Designing a nanobody against eIF4E

The target was eukaryotic translation initiation factor 4E (eIF4E).

Target sequence: MPGCDYSLFKDDIAPMWEDEKNKRGGRWLITLNKQQRRSDLDRFWLETLLCLIGESFDDYSDDVCGAVVNVRAKGDKIAIWTTECENREAVTHIGRVYKERLGLPPKIVIGYQSYADTATKSSSTTKNRFVV

Starting nanobody, numbered sequentially along the chain: QVQLVESGGGLVQAGGSLRLSCAASGSTSILSSMGWYRQAPGKQRELVATITYFGRIKYADSVKGRFTISRDNAKNTVYLQMNSLKPEDTAVYYCRHTEISGNRIKSYWGQGTQVTVSS

This is the structural model for those sequences.
């Protein structure tokens, strides 16, 4: 439904970037066009949930805080939130595995945005710290 | 509130086998995962294997090909068949149950069962 958000976070983490576990972190962001709402949204969200509960990121699973889906008229977004954007090895491993689990082809690039860089409320213009 | 009861640990010679089981009570969530972790003295707890309600499995590289995880959803019970055991497998093995409850990811741990592999 447009205008809806769902968030799923580990029990001790607030679902907002200001939380101590989130504020130095960032998110791998998946942007879906309107057509993808019918074909991809639910299956990507389910895969995201399964990644969160299934220890999918090996040694770096502890870096994962949660995930958020935003359903909007202009397009939908799914993101996995991680705790520390400076943990380059953890962030890039999480992104690579997540992209593979979503079934995205190699030519599709997804980006990671730190919350520090997005604090200016210009998330649409925020540069990616990492891409995979 | 989820409670976990582990069983099946013990002493076994190298090359032998053991089967661990863990029953979870108090959970009916299909958005769940169960698994096994282990901790040797002086080391960090490490993942051994996990299995989701729908059968998605993950193994640590160190046990792949030797250990098999399985799940009986009707009994909410997870099993770990450990074959070709090595002294390096000696540890306390902990069952973990992770589930989605509302908008939260909640984890529960068992009390642990000792596995000792003699050379």
């Amino acid at each position: 439904m447009p205008g809806c958000d769902y968030s799923l976070f580990k029990d001790d983490i607030a679902p907002m970037w200001e939380d101590e576990k989130n504020k130095r972190g960032g998110r791998w962001l998946i942007t879906l066009n309107k057509q993808q709402r019918r074909s991809d949204l639910d299956r990507f969200w389910l895969e995201t949930l399964l990644c969160l509960i299934g220890e999918s990121f090996d040694d770096y699973s502890d870096d994962v805080c949660g995930a958020v889906v935003n359903v909007r008229a202009k397009g939908d977004k799914i993101a996995i939130w991680t705790t520390e954007c400076e943990n380059r090895e953890a962030v890039t491993h999480i992104g690579r595995v997540y992209k593979e689990r979503l079934g995205l082809p190699p030519k599709i690039v997804i980006g990671y945005q730190s919350y520090a860089d997005t604090a200016t409320k210009s998330s649409s213009t925020t540069k990616n710290r990492f891409v995979v | 509130q989820v409670q976990l009861v582990e069983s099946g640990g013990g002493l076994v010679q190298a090359g032998g086998s053991l089967r661990l089981s863990c029953a979870a009570s108090g959970s009916t969530s299909i958005l769940s995962s169960m698994g096994w972790y282990r901790q040797a003295p002086g080391k960090q707890r490490e993942l051994v294997a996990t299995i989701t309600y729908f059968g998605r499995i993950k193994y640590a590289d160190s046990v792949k090909g030797r250990f098999t995880i399985s799940r009986d959803n009707a009994k909410n019970t997870v099993y770990l068949q450990m074959n070709s055991l090595k002294p390096e497998d000696t540890a306390v093995y902990y069952c973990r149950h992770t589930e989605i409850s509302g908008n939260r990811i909640k984890s529960y741990w068992g009390q642990g069962t000792q596995v000792t592999v003699s050379s």

Structures and outcomes alike were computed, with each design scored on its predicted interface rather than tested experimentally.

1. F54I and I105Y together gave a predicted gain and became part of the parent sequence. In CDR2, I54 reached target L50, whereas F54 had lacked a steady partner. In CDR3, Y105 kept the backbone hydrogen bonds to target F9 and D11 and the packing against target L8, F9, K10 and L52, while adding target I53. Either new hydrophobic contact could have helped.

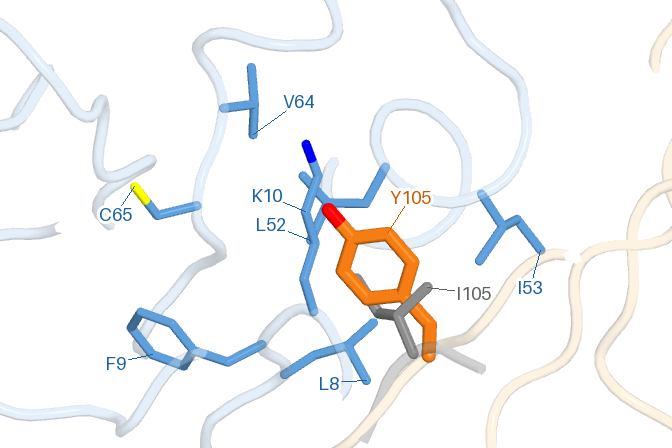
I105Y is shown near target L8, F9, K10, L52 and I53, with the old side chain gray, the new one orange and target residues blue. The close-ups each come from a single predicted structure, whose polar contacts are dashed; only those that persist from model to model count as bonds in the text.

2. R56Y, R96K and I100V had a negative predicted effect. Y56 hydrogen-bonded to target R101, removing a meeting of like charges but forfeiting the salt bridge to target E47. K96 still paired with target E55 but no longer packed against it, and the shorter V100 lost target I53. These losses apparently outweighed the new bond.

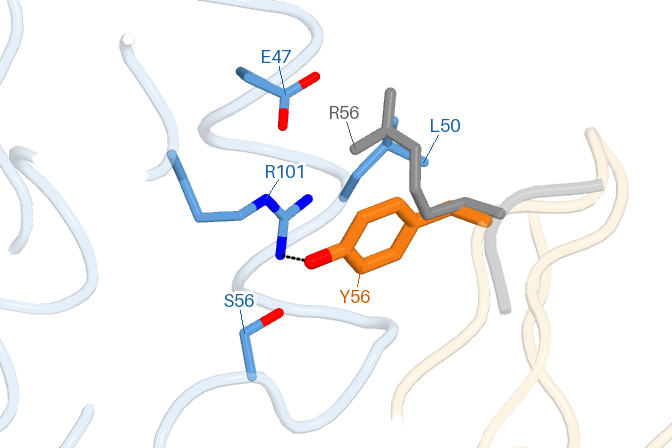
R56Y is shown with target E47, L50 and R101.

3. Combining T52F with N103G produced a large predicted loss. T52 had rested against target L50, and N103 had made a backbone hydrogen bond with target F9. The new design could not be placed reliably on the target, so its contacts offered no explanation.

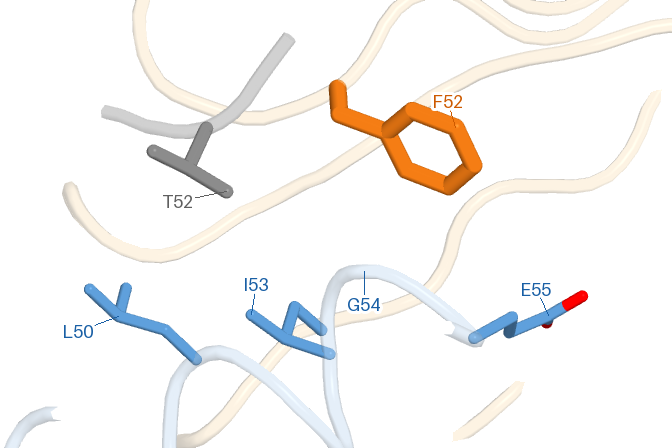
T52F is shown beside target L50, I53 and G54.

4. With Y53F and S101Y, the design was superior by the score, and both swaps were carried forward. Neither position had held a steady contact before. Now the binder's F53 lay against target I53, a natural match of nonpolar side chains, while Y101 packed against target D11 and hydrogen-bonded to it. Either could have contributed.

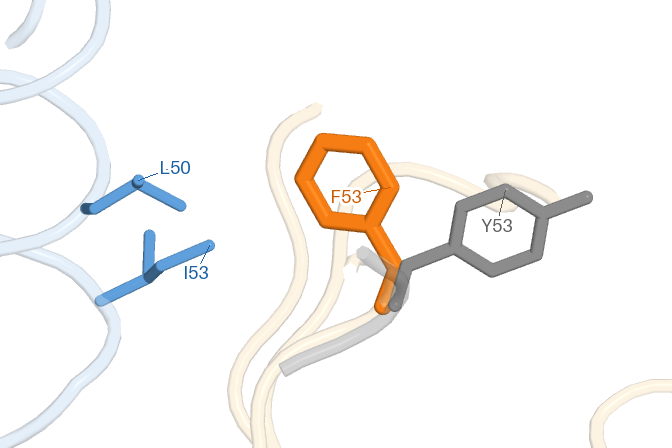
Y53F is shown near target L50 and I53.

5. I54S and Y101L led to a predicted loss. The small, polar S54 only grazed target L50, which isoleucine had packed against. L101, lacking tyrosine's ring and hydroxyl, gave up both interactions with target D11. Framework residue Y37 also lost target E55, leaving several plausible causes.

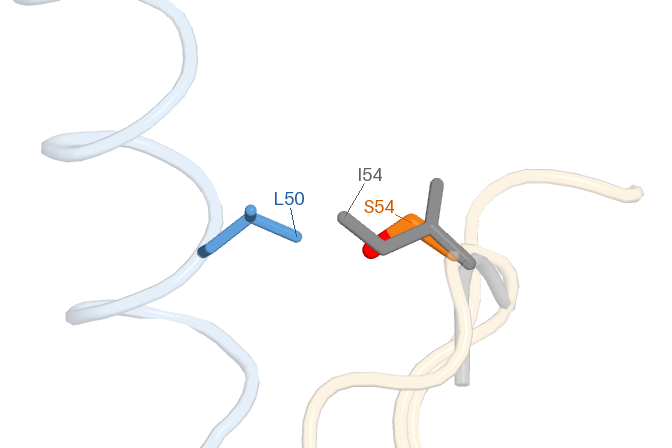
I54S is shown next to target L50.

6. The design carrying K58N and Y105L scored as inferior to the parent sequence. Neutral N58 could not keep lysine's salt bridge to target D58. L105 preserved the backbone bonds but no longer reached target I53, suggesting that the missing charge, the smaller side chain or both mattered.

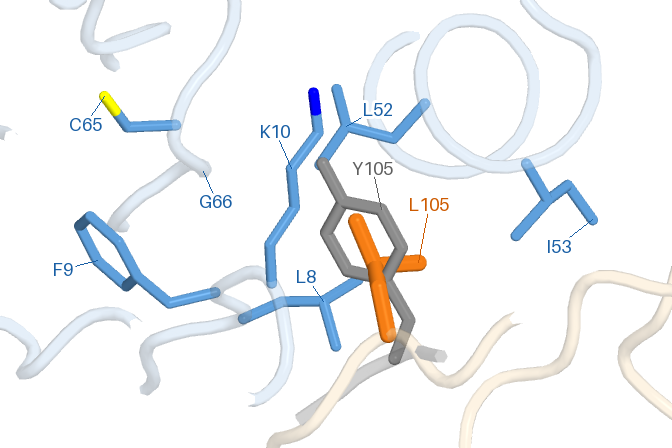
Y105L is shown among target L8, F9, K10, L52 and I53.

7. The predicted effect of T52F, T98V and N103G was negative. F52 extended threonine's contact with target L50 to target I53 and G54, while V98 stayed against target I53 and G103 kept the backbone bond to target F9. Elsewhere, however, the binder's S33 lost its packing and hydrogen bond with target I53. That loss, or glycine's flexibility in CDR3, may have offset the broader contact.

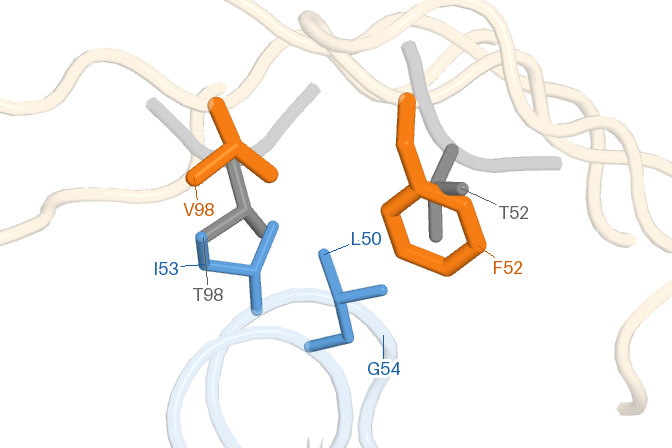
T52F and T98V are shown with target L50, I53 and G54.

8. I54V, R56W and I100Y brought a large predicted loss, and no dependable binding arrangement emerged. In the parent sequence, I54 had touched target L50, R56 had paired with target E47, and I100 had sat against target L8 and I53. Losing the salt bridge or accommodating two bulky rings might have been responsible.

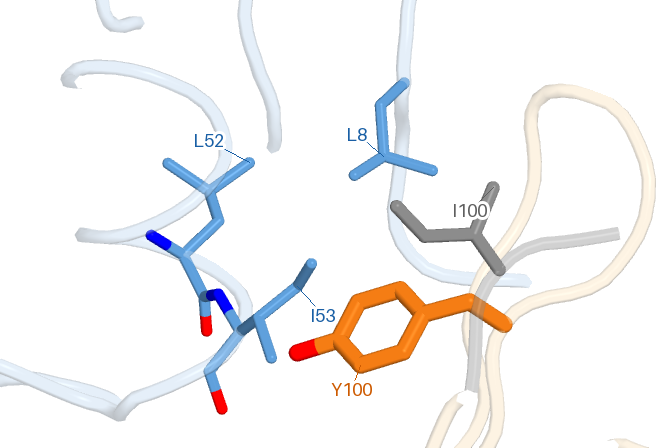
I100Y is shown near target L8, L52 and I53.

9. Y101R with Y105D was far inferior by the score, and its position on the target was uncertain. The swaps removed one tyrosine that bonded to target D11 and another that lay among target L8, L52 and I53. Burying a charged aspartate among those nonpolar residues would probably be costly, though its effect was not isolated.

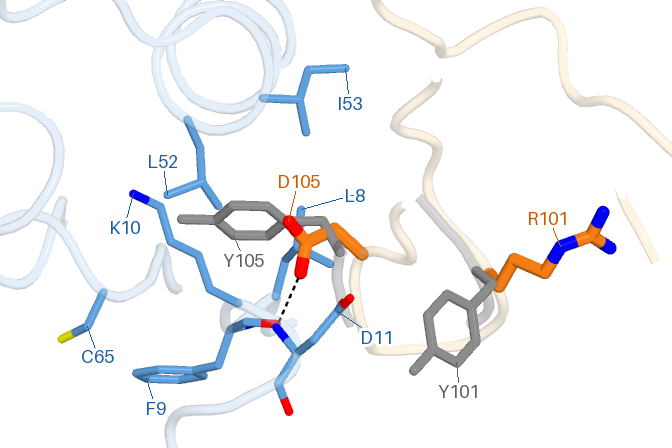
Y105D and Y101R are shown with target L8, D11, L52 and I53.

10. S32N, T52F and I57K had a positive predicted effect and joined the parent sequence. N32, like serine, only brushed target I53, and position 57 had no steady partner before or after. F52 again spread across target L50, I53 and G54, this time with the binder's S33 contacts intact. The ring was a plausible source of the gain, and N103G a plausible liability in designs 3 and 7, but neither was tested alone.

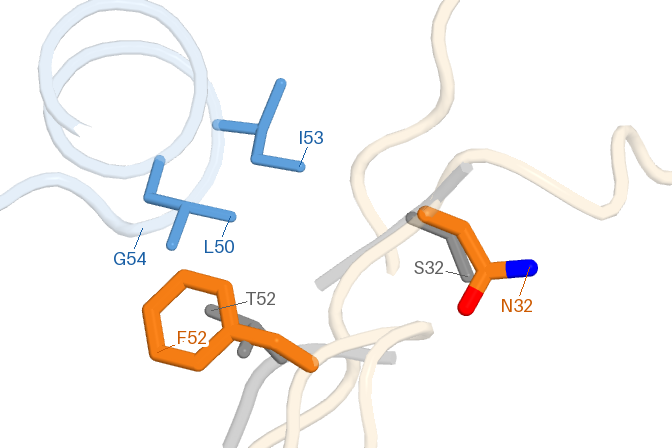
T52F and S32N are shown beside target L50, I53 and G54.

11. For S33E, I100K and S107D, the predicted effect was strongly negative, with no trustworthy model of the complex. S33 had bonded to the backbone of target I53, I100 had touched target L8 and I53, and S107 had skimmed target E55. The swaps probably put charges against a hydrophobic patch and an acid beside another acid.

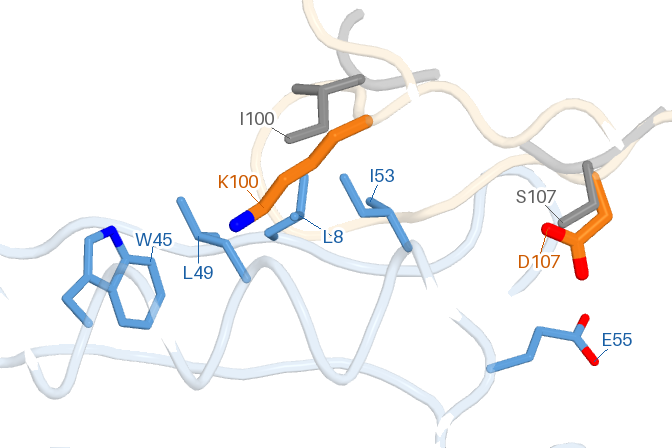
I100K and S107D are overlaid on the parent's pose near target L8, I53 and E55.

12. F53L and G102S resulted in a large predicted loss. The binder's L53 lost the packing that phenylalanine had made with target I53, and S102 lost glycine's faint contact with target L8. The missing ring may have mattered, but these modest changes did not fully explain so large a drop.

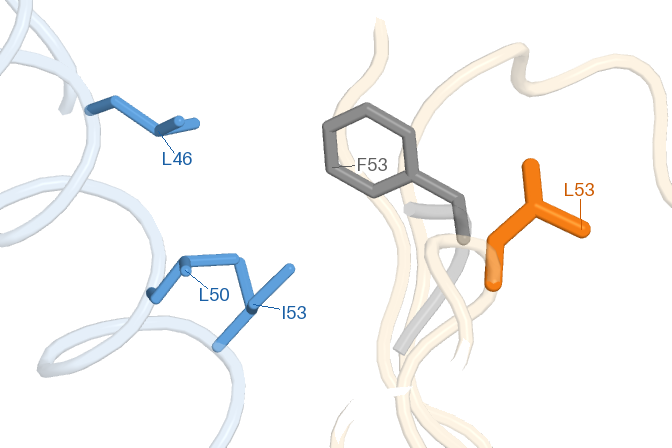
F53L is shown with target L46, L50 and I53.

13. F52W, R104K and Y105R made the design far inferior by the score. W52 kept the ring's packing and added a bond to the backbone of target L50. K104 retained arginine's bond to target I13 but lost target K10 and D11. R105 gained a salt bridge to target E55, yet sat near the positive target K10 and stopped packing against target L8, F9 and I53. New polar bonds seemingly could not make up for what was lost.

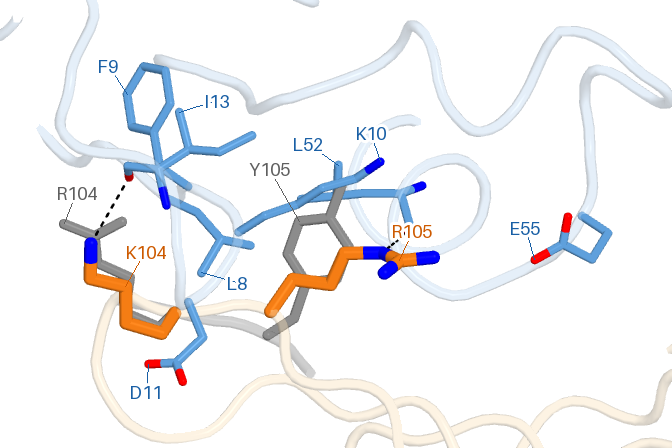
Y105R and R104K are shown among target L8, K10, D11, I13 and E55.

14. S33D, R104P and Y105L gave a large predicted loss, leaving the complex poorly defined. Proline could not reproduce arginine's hydrogen bonds to the backbone of target K10 and I13, and may have distorted CDR3. D33 introduced a charge where serine had met target I53, a residue that L105 had failed to reach in design 6.

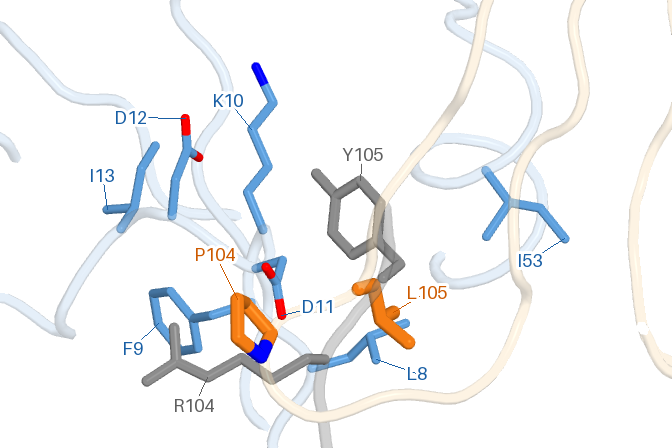
Y105L and R104P are overlaid on the parent's pose near target F9, K10, D11 and I13.

15. K58F, G102L and R104K left the score essentially unchanged, and the parent sequence was retained. F58 packed against target R101, where lysine had presented a like charge, and L102 lost glycine's light touch on target L8. K104 kept target D11 and I13 but lost the bond to target K10. Lysine thus seemed tolerable, pointing to the other swaps in design 13, although opposing effects could have cancelled here.

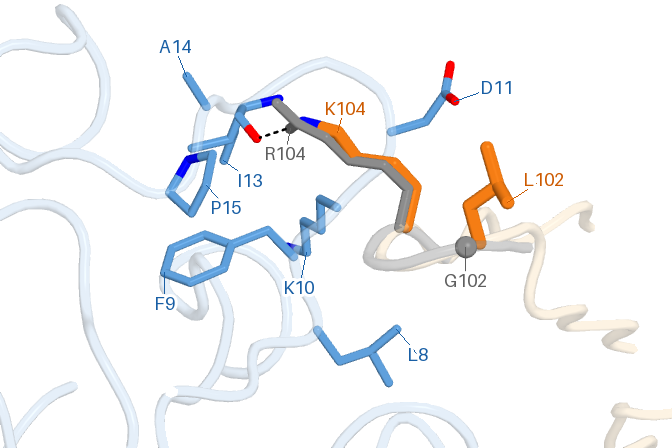
R104K and G102L are shown with target L8, K10, D11 and I13.

16. S33G paired with Y105K had a strongly negative predicted effect, and the binder found no convincing placement. Glycine removed the small side chain that had met target I53, while lysine replaced the ring beside target L8, K10 and L52. This fitted the earlier signs that charge suited binder position 105 poorly.

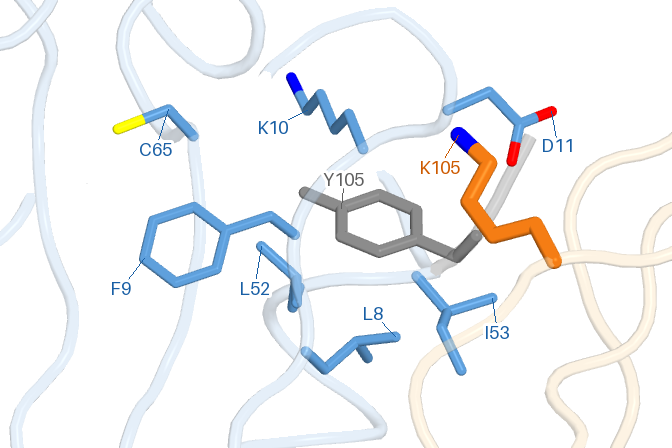
Y105K is shown near target L8, F9, K10, L52 and I53.

17. With F52R and R104L, the predicted loss was large, and no reliable contacts could be read. Arginine replaced the ring covering target L50, I53 and G54, while leucine replaced a hydrogen-bond donor to target K10 and I13. Each swap plausibly mismatched the chemistry of its site.

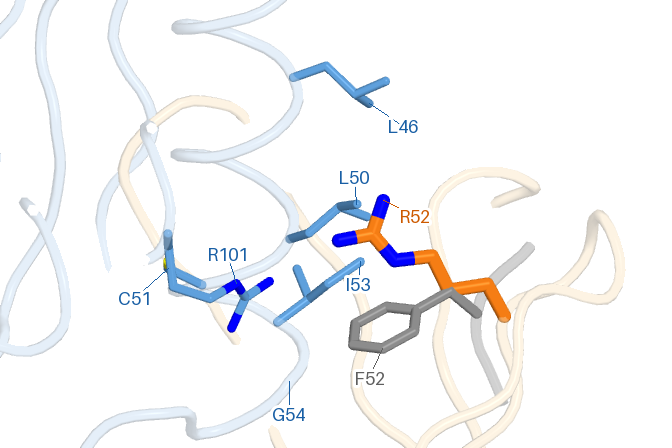
F52R is overlaid on the parent's pose beside target L50, I53, G54 and R101.

18. F52T, F53W and N103H yielded a design inferior by the score. W53 widened its packing from target I53 to target L46 and L50, and H103 added a bond to the backbone of target S7. T52, however, kept only target L50, suggesting that the additions did not compensate for losing phenylalanine's coverage.

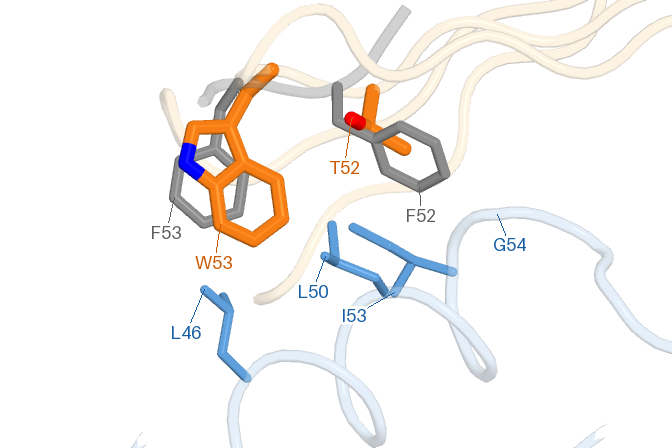
F53W and F52T are shown with target L46, L50, I53 and G54.

Design 10 was the best overall, with a confidently modelled interface and a large predicted gain over the start. It carried S32N, T52F, Y53F, F54I, I57K, S101Y and I105Y.

Final sequence: QVQLVESGGGLVQAGGSLRLSCAASGSTSILNSMGWYRQAPGKQRELVATIFFIGRKKYADSVKGRFTISRDNAKNTVYLQMNSLKPEDTAVYYCRHTEIYGNRYKSYWGQGTQVTVSS

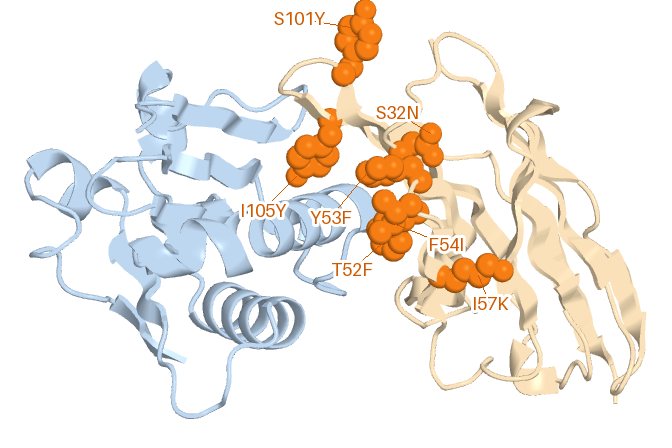
The final complex is shown with the target pale blue, the binder pale orange and side chains that differ from the start as orange spheres.

The predictions favored a binder that covered the hydrophobic surface formed by target L8, L50, L52 and I53. On the binder, that meant phenylalanines at 52 and 53, isoleucine at 100 and tyrosine at 105, supported by the small, uncharged S33 and T98. The binder's I54 and Y101 arrived with gains, though neither kept a steady contact in the final model.

Around this core, the favored polar contacts were backbone pairing from binder positions 103 and 105 to target F9 and D11, a long hydrogen-bond donor at 104, R56 facing target E47, and R45 and R96 beside target E55.

Because swaps always came in groups, these preferences remained inferences. The predictions argued against charge at binder positions 33, 52, 100 and 105, proline or leucine at 104, and probably glycine at 103. Above all, they favored keeping the aromatic cover over target I53, even when alternatives offered extra hydrogen bonds or salt bridges.